# Fitting a nanobody to ribosomal protein eL33

How can a binder cover exposed hydrophobic side chains when lysines and arginines lie among them? Burying nonpolar surface is favorable, but taking water away from a charge is costly. This is the problem posed by a site on large ribosomal subunit protein eL33 from Ignisphaera, the target of a 112-residue nanobody. All complexes here are modelled, and all binding outcomes are predicted rather than measured.

Target sequence: MIMQSKSNIVIGRILGYKRGGGRQYNNKVLIKVFIDSKNIHKLIGSKVIAKDSKDNTYNGKIVKIHSTKNTVAIAHFKPNIPGQLIGSTVSIFLLK

Starting nanobody: EVQLVESGGGLVQAGGSLRLSCVASGITVEDDILAWYRQPPGNERDWVATIVDDDEMYADSVKGRFTVSRDNAKNTLYLQMNSLEPEDTATYYCWDFNGDIWGQGTLVTVSS

This is the structural model for those sequences.
Amino acid sequence: MIMQSKSNIVIGRILGYKRGGGRQYNNKVLIKVFIDSKNIHKLIGSKVIAKDSKDNTYNGKIVKIHSTKNTVAIAHFKPNIPGQLIGSTVSIFLLK
Amino acid sequence: EVQLVESGGGLVQAGGSLRLSCVASGITVEDDILAWYRQPPGNERDWVATIVDDDEMYADSVKGRFTVSRDNAKNTLYLQMNSLEPEDTATYYCWDFNGDIWGQGTLVTVSS
Repeated sequence: MIMQSKSNIVIGRILGYKRGGGRQYNNKVLIKVFIDSKNIHKLIGSKVIAKDSKDNTYNGKIVKIHSTKNTVAIAHFKPNIPGQLIGSTVSIFLLK
Repeated sequence: EVQLVESGGGLVQAGGSLRLSCVASGITVEDDILAWYRQPPGNERDWVATIVDDDEMYADSVKGRFTVSRDNAKNTLYLQMNSLEPEDTATYYCWDFNGDIWGQGTLVTVSS
């Protein structure tokens, strides 16, 4: 009956960002992902959604695994994550 | 059983430097995700810096002036603060993301 669950959503928390090339961009966002480390490979390419208190949506994509031990991934966001969202939770939509 | 103890705060003139320490017990700083936050008087806590593995991340307001680092042998997280400005006046906290544990804080006052 049920072959595949729609429960492909995991929770993460924004740890911070790294500025690219001096003062040009801050588009490398590190995210702690609450996922079993055995499933960390599912993160690459996954969509990430963050929202602020004014209901603005920030869309991201996981581009790299930073740390398997700590389950940390790197995402690119558009628009860029504002500093006040550091520490906030995000939704991550896993690819199958 | 997890504890984070900050120290090294004090009064310093603008342009000066301080190094804050956060001694950890119950966790291994090498294996954890750690951050510095600060709370200016009468304001909410602001993110300052995060260290995970060998990556360091900084708030825009402190980048180029502050450096986060750790000494794994001493199980200690550091924040080197240079070119201090009055706006850096705050209580500084270290935070362990995995345990969601905060230290007690250390006060830094920067006078002009």

Numbering is sequential along each chain and follows no antibody scheme. At the start, binder I33, W47, T50 and M57 cover a patch around target L15, G16 and Y17. Binder D31, D55 and D60 form salt bridges with target K69, K18 and R19, respectively, while binder W95 and F97 rest against target R13.

Each step mutates the template, meaning the best nanobody so far. Mutations carry forward only when a variant becomes the new template.

## Step 1: D32Y

Q: Is the D32Y variant predicted to bind the target less well than the template?

A: No, about as well. Neither aspartate nor tyrosine at this CDR1 position keeps a steady contact with the target, which may explain the tolerance. The template keeps D32.

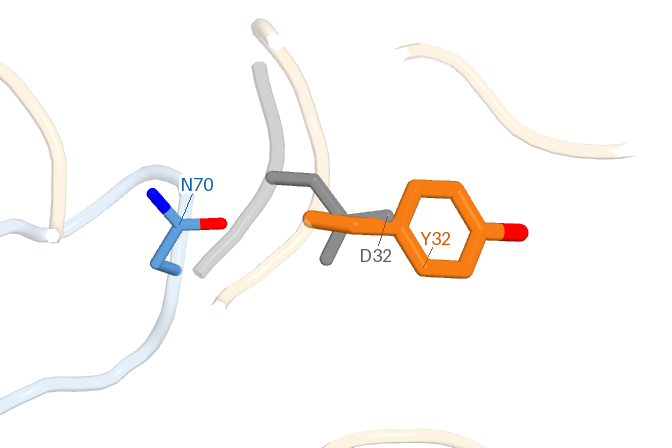
D32Y near target N70, with the old side chain gray, the new one orange and target residues blue. In every panel, a dashed line is a polar contact in that particular model; the description keeps to bonds found in a majority of the models.

## Step 2: F97D

Q: Should F97D be considered a gain-of-binding variant?

A: Yes, it is predicted to gain binding. In CDR3, phenylalanine lies against target R13 and L15, whereas aspartate forms a salt bridge with target K32. Pairing a charge appears to be worth more here than aromatic packing. This variant becomes the template.

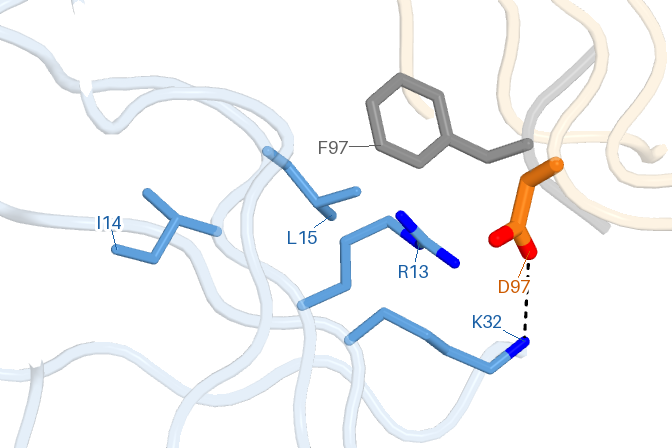
F97D with target R13, I14, L15 and K32.

## Step 3: I33E, D53L and Y58V

Q: Are I33E, D53L and Y58V together predicted to strengthen or weaken binding?

A: To weaken it greatly, leaving no reliable model of the complex. In the template, I33 sits against target L15, K32 and N70, while binder D53 and Y58 only graze the surface. Putting a charge beside target L15 is a plausible cost, but no mutation is tested alone.

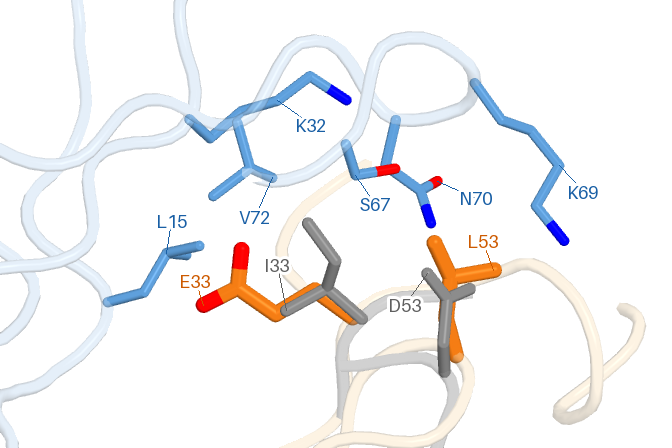
I33E and D53L laid onto the template's pose, near target L15, K32, S67 and N70.

## Step 4: D31F, D55N and D100W

Q: Tighter or looser binding after D31F, D55N and D100W?

A: Much looser, by prediction. The template's D31, D55 and D100 pair with target K69, K18 and R13, respectively. Neutral replacements cannot make these salt bridges, which may be why the variant finds no convincing placement.

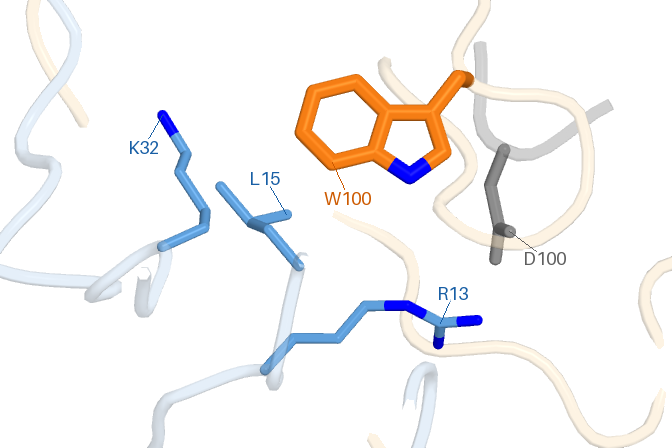
D100W with target R13, L15 and K32.

## Step 5: T50L, D55L and D97A

Q: Is binding preserved in the variant with T50L, D55L and D97A?

A: No, predicted binding is sharply reduced, and the bound arrangement is uncertain. Binder T50 hydrogen-bonds to the backbone of target L15, binder D55 engages target K18 and H66, and binder D97 pairs with target K32. Leucine and alanine side chains can do none of this, although each mutation's share of the loss is unknown.

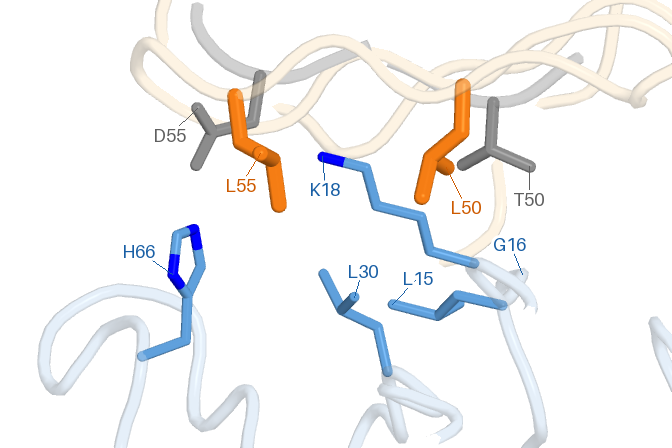
D55L and T50L with target L15, K18, L30 and H66.

## Step 6: T50A, D97Y and D100K

Q: True or false: with T50A, D97Y and D100K, the nanobody binds less tightly than the template does.

A: True, it is predicted to bind far less tightly, with no trustworthy pose. Alanine lacks the hydroxyl that bonds to target L15, and the acids facing target K32 and R13 are gone. The new lysine may also repel those basic neighbors.

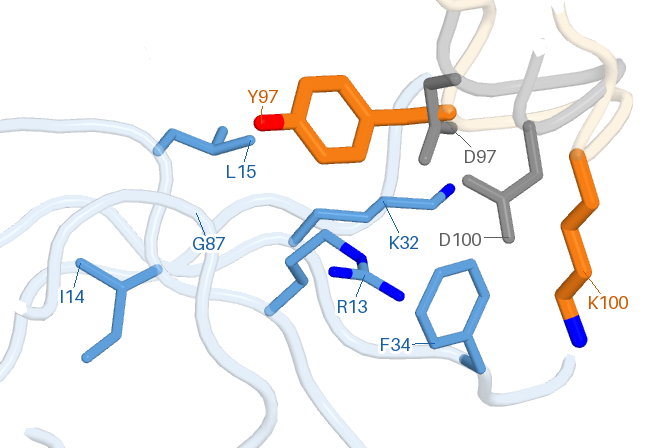
D97Y and D100K with target R13, L15, K32 and F34.

## Step 7: D31T

Q: Does the D31T variant bind less well than the template?

A: Yes, far less well in the prediction. Binder D31 forms a salt bridge with K69 in a target loop, and the threonine variant cannot be placed with confidence. Since threonine is polar but neutral, the charge itself probably matters.

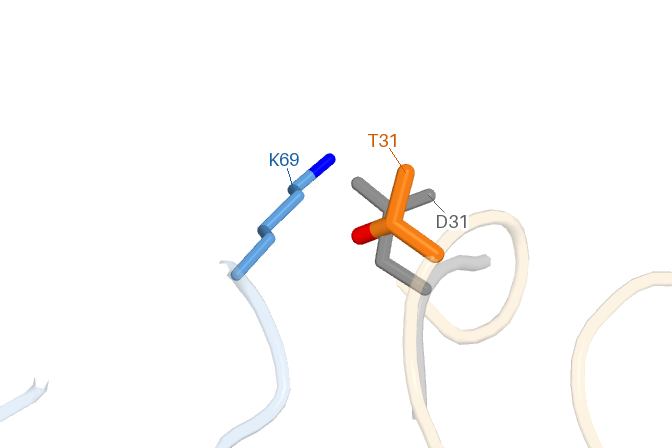
D31T beside target K69.

## Step 8: D32R

Q: Should D32R count as a gain-of-binding mutation?

A: No, it is predicted to lose binding. Neither residue holds a target contact, yet the salt bridges from binder D97 to target K32 and from binder D100 to target R13 disappear. Because tyrosine is tolerated here, the likely trouble is adding positive charge near a basic target, more than losing the acid.

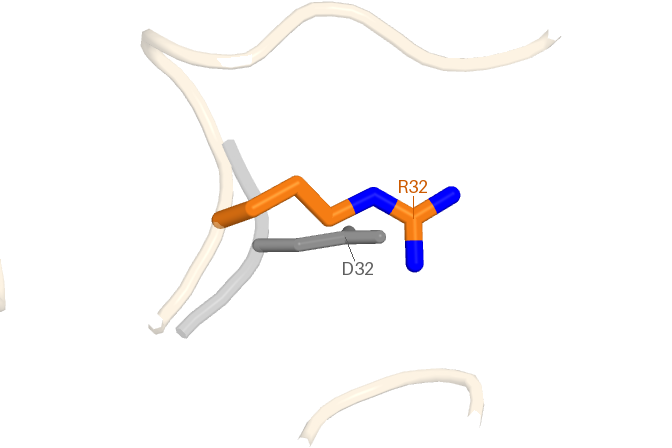
D32R, with no target residue close enough to be drawn.

## Step 9: D53P, D55E and D97F

Q: Is the combination of D53P, D55E and D97F predicted to strengthen or weaken binding?

A: To weaken it severely, and no dependable pose emerges. D97F undoes the earlier gain, removing the partner of target K32. Glutamate may overshoot target K18 and H66, and proline may distort CDR2 where it skims target S67 and N70. These effects cannot be separated.

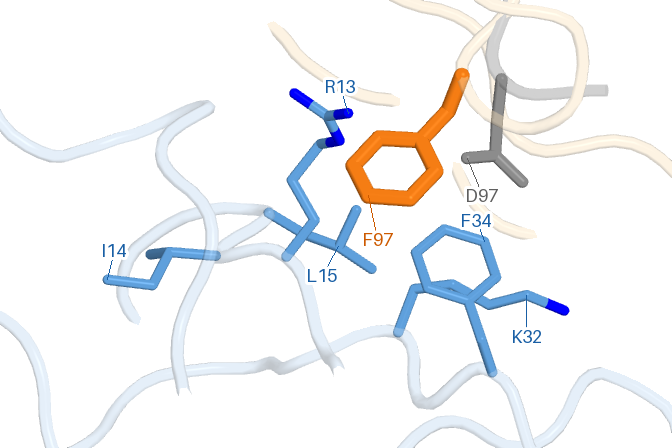
D97F with target R13, L15, K32 and F34.

## Step 10: E56D

Q: Tighter or looser binding after E56D?

A: Much looser is the prediction, with no clear docking position. Binder E56 only brushes target K18, and aspartate keeps the charge while being one carbon shorter. The contacts do not explain so large a loss.

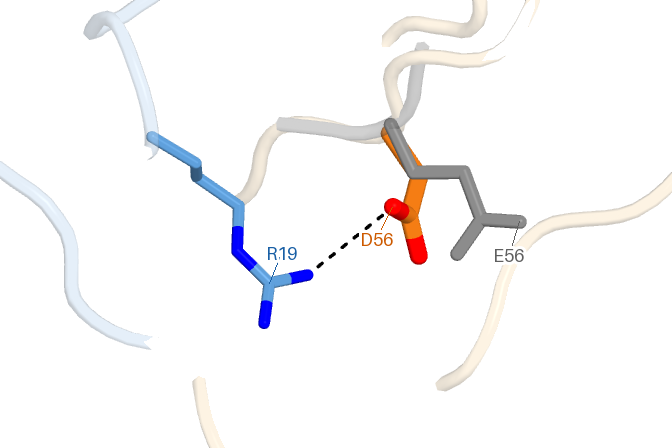
E56D near target R19.

## Step 11: N98E

Q: Is binding to the target preserved in the N98E variant?

A: Yes, predicted binding is essentially preserved. Neither the template's asparagine nor the glutamate engages the target steadily, suggesting that extra negative charge adds little without a partner. The mutation is not carried forward.

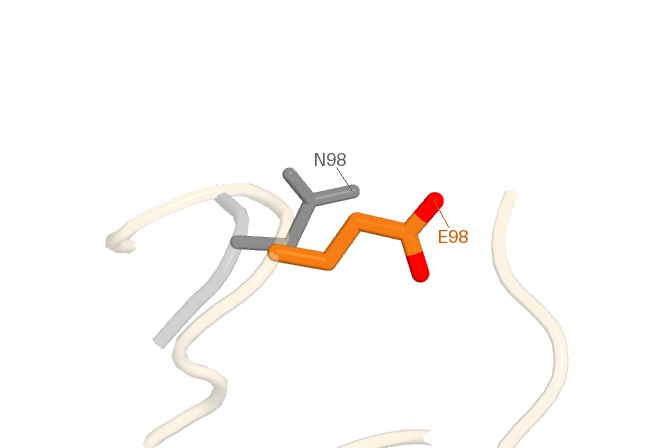
N98E, with no target residue near enough to show.

## Step 12: M57H

Q: True or false: the M57H variant binds less tightly than the template does.

A: True, computed binding is far weaker. Binder M57 nestles against target G16, Y17, K18 and L30, while the histidine variant has no well-defined pose. A rigid, polar ring probably fits this patch poorly compared with a flexible, nonpolar chain.

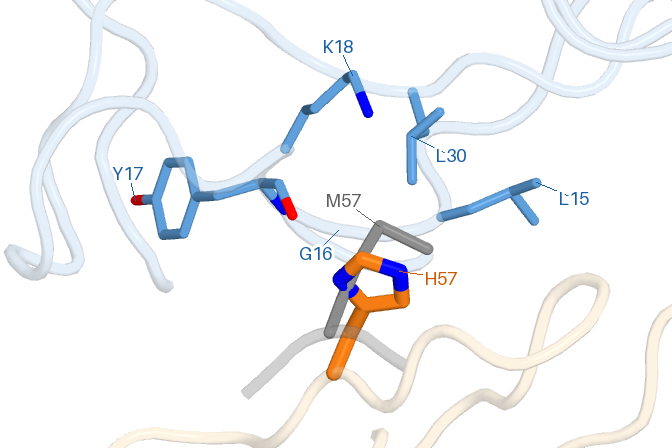
M57H with target G16, Y17, K18 and L30.

## Step 13: V29I, I33F and M57D

Q: Does the variant with V29I, I33F and M57D bind less well than the template?

A: Yes, it is expected to bind far less well, and its placement is unresolved. Binder V29 has no lasting target contact. Phenylalanine may crowd target L15, K32 and N70 where isoleucine fits, and aspartate puts a charge where methionine covers target Y17 and L30. No single cause is isolated.

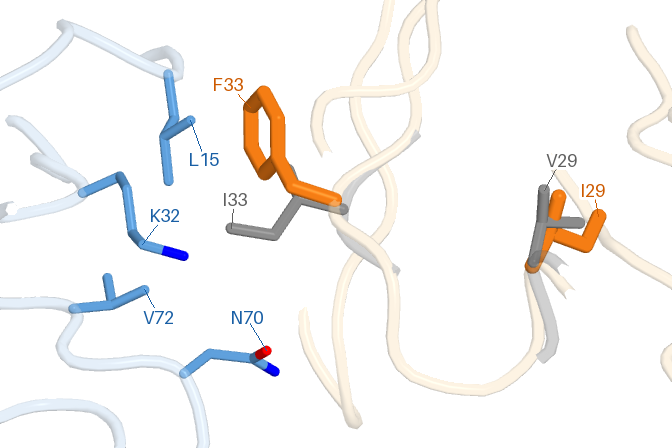
I33F and V29I laid onto the template's pose, with target L15, K32, N70 and V72.

## Step 14: A59Y, G99Y and D100N

Q: Should the combination of A59Y, G99Y and D100N be considered a gain-of-binding variant?

A: Yes, it gains predicted binding. Binder A59 hardly reaches target Y17, whereas the larger tyrosine settles against target G83. Binder position 99 has no steady contact before or after.

D100N gives up its salt bridge with target R13, but binder D97 switches from target K32 to that arginine, and binder N98 gains a hydrogen bond to target N70. The benefit could come from the new packing, the CDR3 rearrangement or both. All three mutations enter the template.

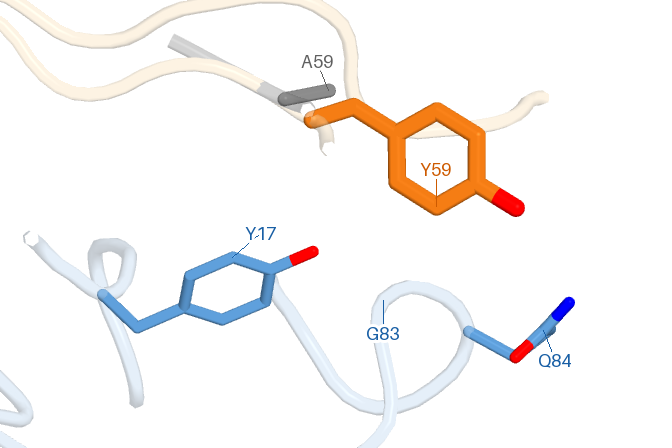
A59Y with target Y17, G83 and Q84.

## Step 15: T50F

Q: Is T50F predicted to strengthen or weaken binding?

A: To weaken it greatly, with no credible complex. Threonine both touches target L15 and hydrogen-bonds to its backbone. Phenylalanine lacks the hydroxyl and is probably too bulky to sit so close to the target strand.

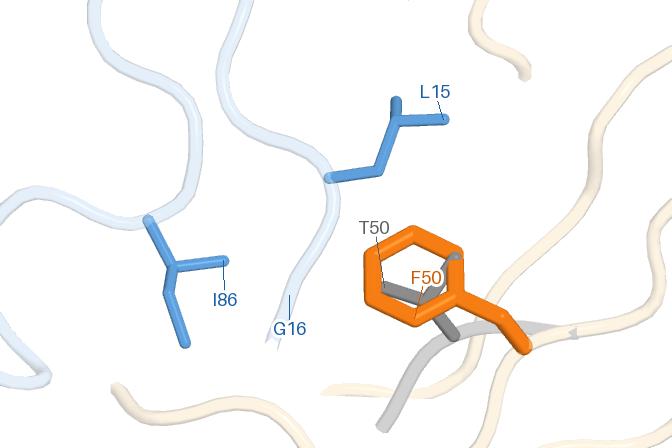
T50F with target L15, G16 and I86.

## Step 16: W95D

Q: Tighter or looser binding after W95D?

A: Far looser, as modelled. Tryptophan lies against target R13, but aspartate makes no steady contact despite its complementary charge. It may be too short to reach, and it lacks the broad surface that an indole offers an arginine.

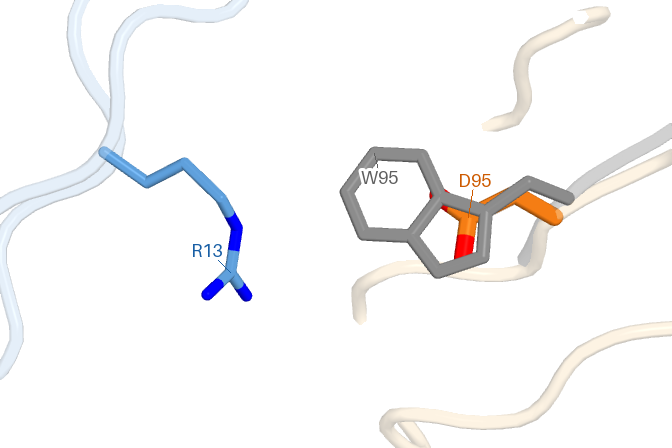
W95D near target R13.

## Step 17: M57I

Q: Is binding preserved in the M57I variant?

A: No, predicted binding is greatly reduced. Isoleucine still touches target G16, Y17, K18 and L30, but binder T50 loses its packing against target L15. The branched side chain may shift the surrounding fit, suggesting that hydrophobicity alone is not enough here.

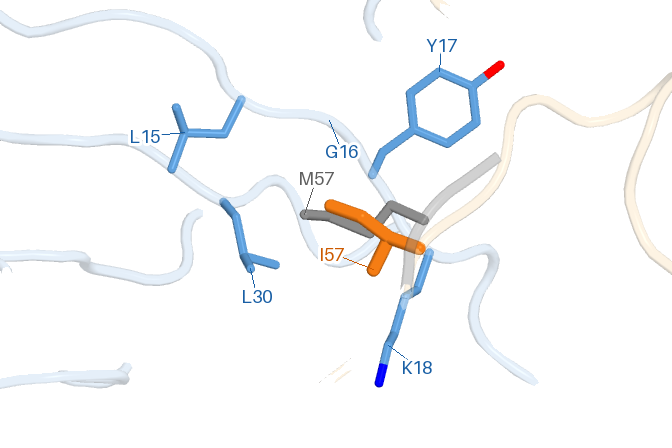
M57I with target L15, G16, Y17, K18 and L30.

## The resulting design

The best design comes from step 14 and carries A59Y, F97D, G99Y and D100N. It is predicted to bind far better than the starting nanobody, with moderate confidence in the modelled interface.

Final nanobody: EVQLVESGGGLVQAGGSLRLSCVASGITVEDDILAWYRQPPGNERDWVATIVDDDEMYYDSVKGRFTVSRDNAKNTLYLQMNSLEPEDTATYYCWDDNYNIWGQGTLVTVSS

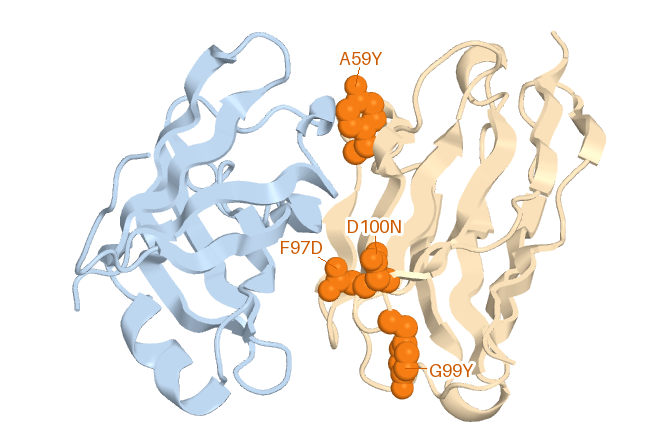
The whole final complex, with the target pale blue, the binder pale orange and the side chains at A59Y, F97D, G99Y and D100N as orange spheres.

## What this target wants from a binder

The predictions favor a closely fitted center over target L15, G16, Y17 and L30, supplied by binder I33, W47, T50 and M57. Position 50 does best with threonine's small size and hydroxyl, and position 57 with flexible, unbranched methionine.

Around that center, they favor acids with specific partners: binder D31 for target K69, D55 for target K18, and D97 for target R13 or K32. Binder D60 pairs with target R19, though like W47 it is never varied. The aromatic face of binder W95 is preferred to an acid against target R13, and binder Y59 may add useful packing at target G83, although it is never tested alone.

The predictions argue against bulk at binder position 50, polar or branched residues at 57, shortening E56, positive charge at 32, and removing a paired acid unless another can take its place.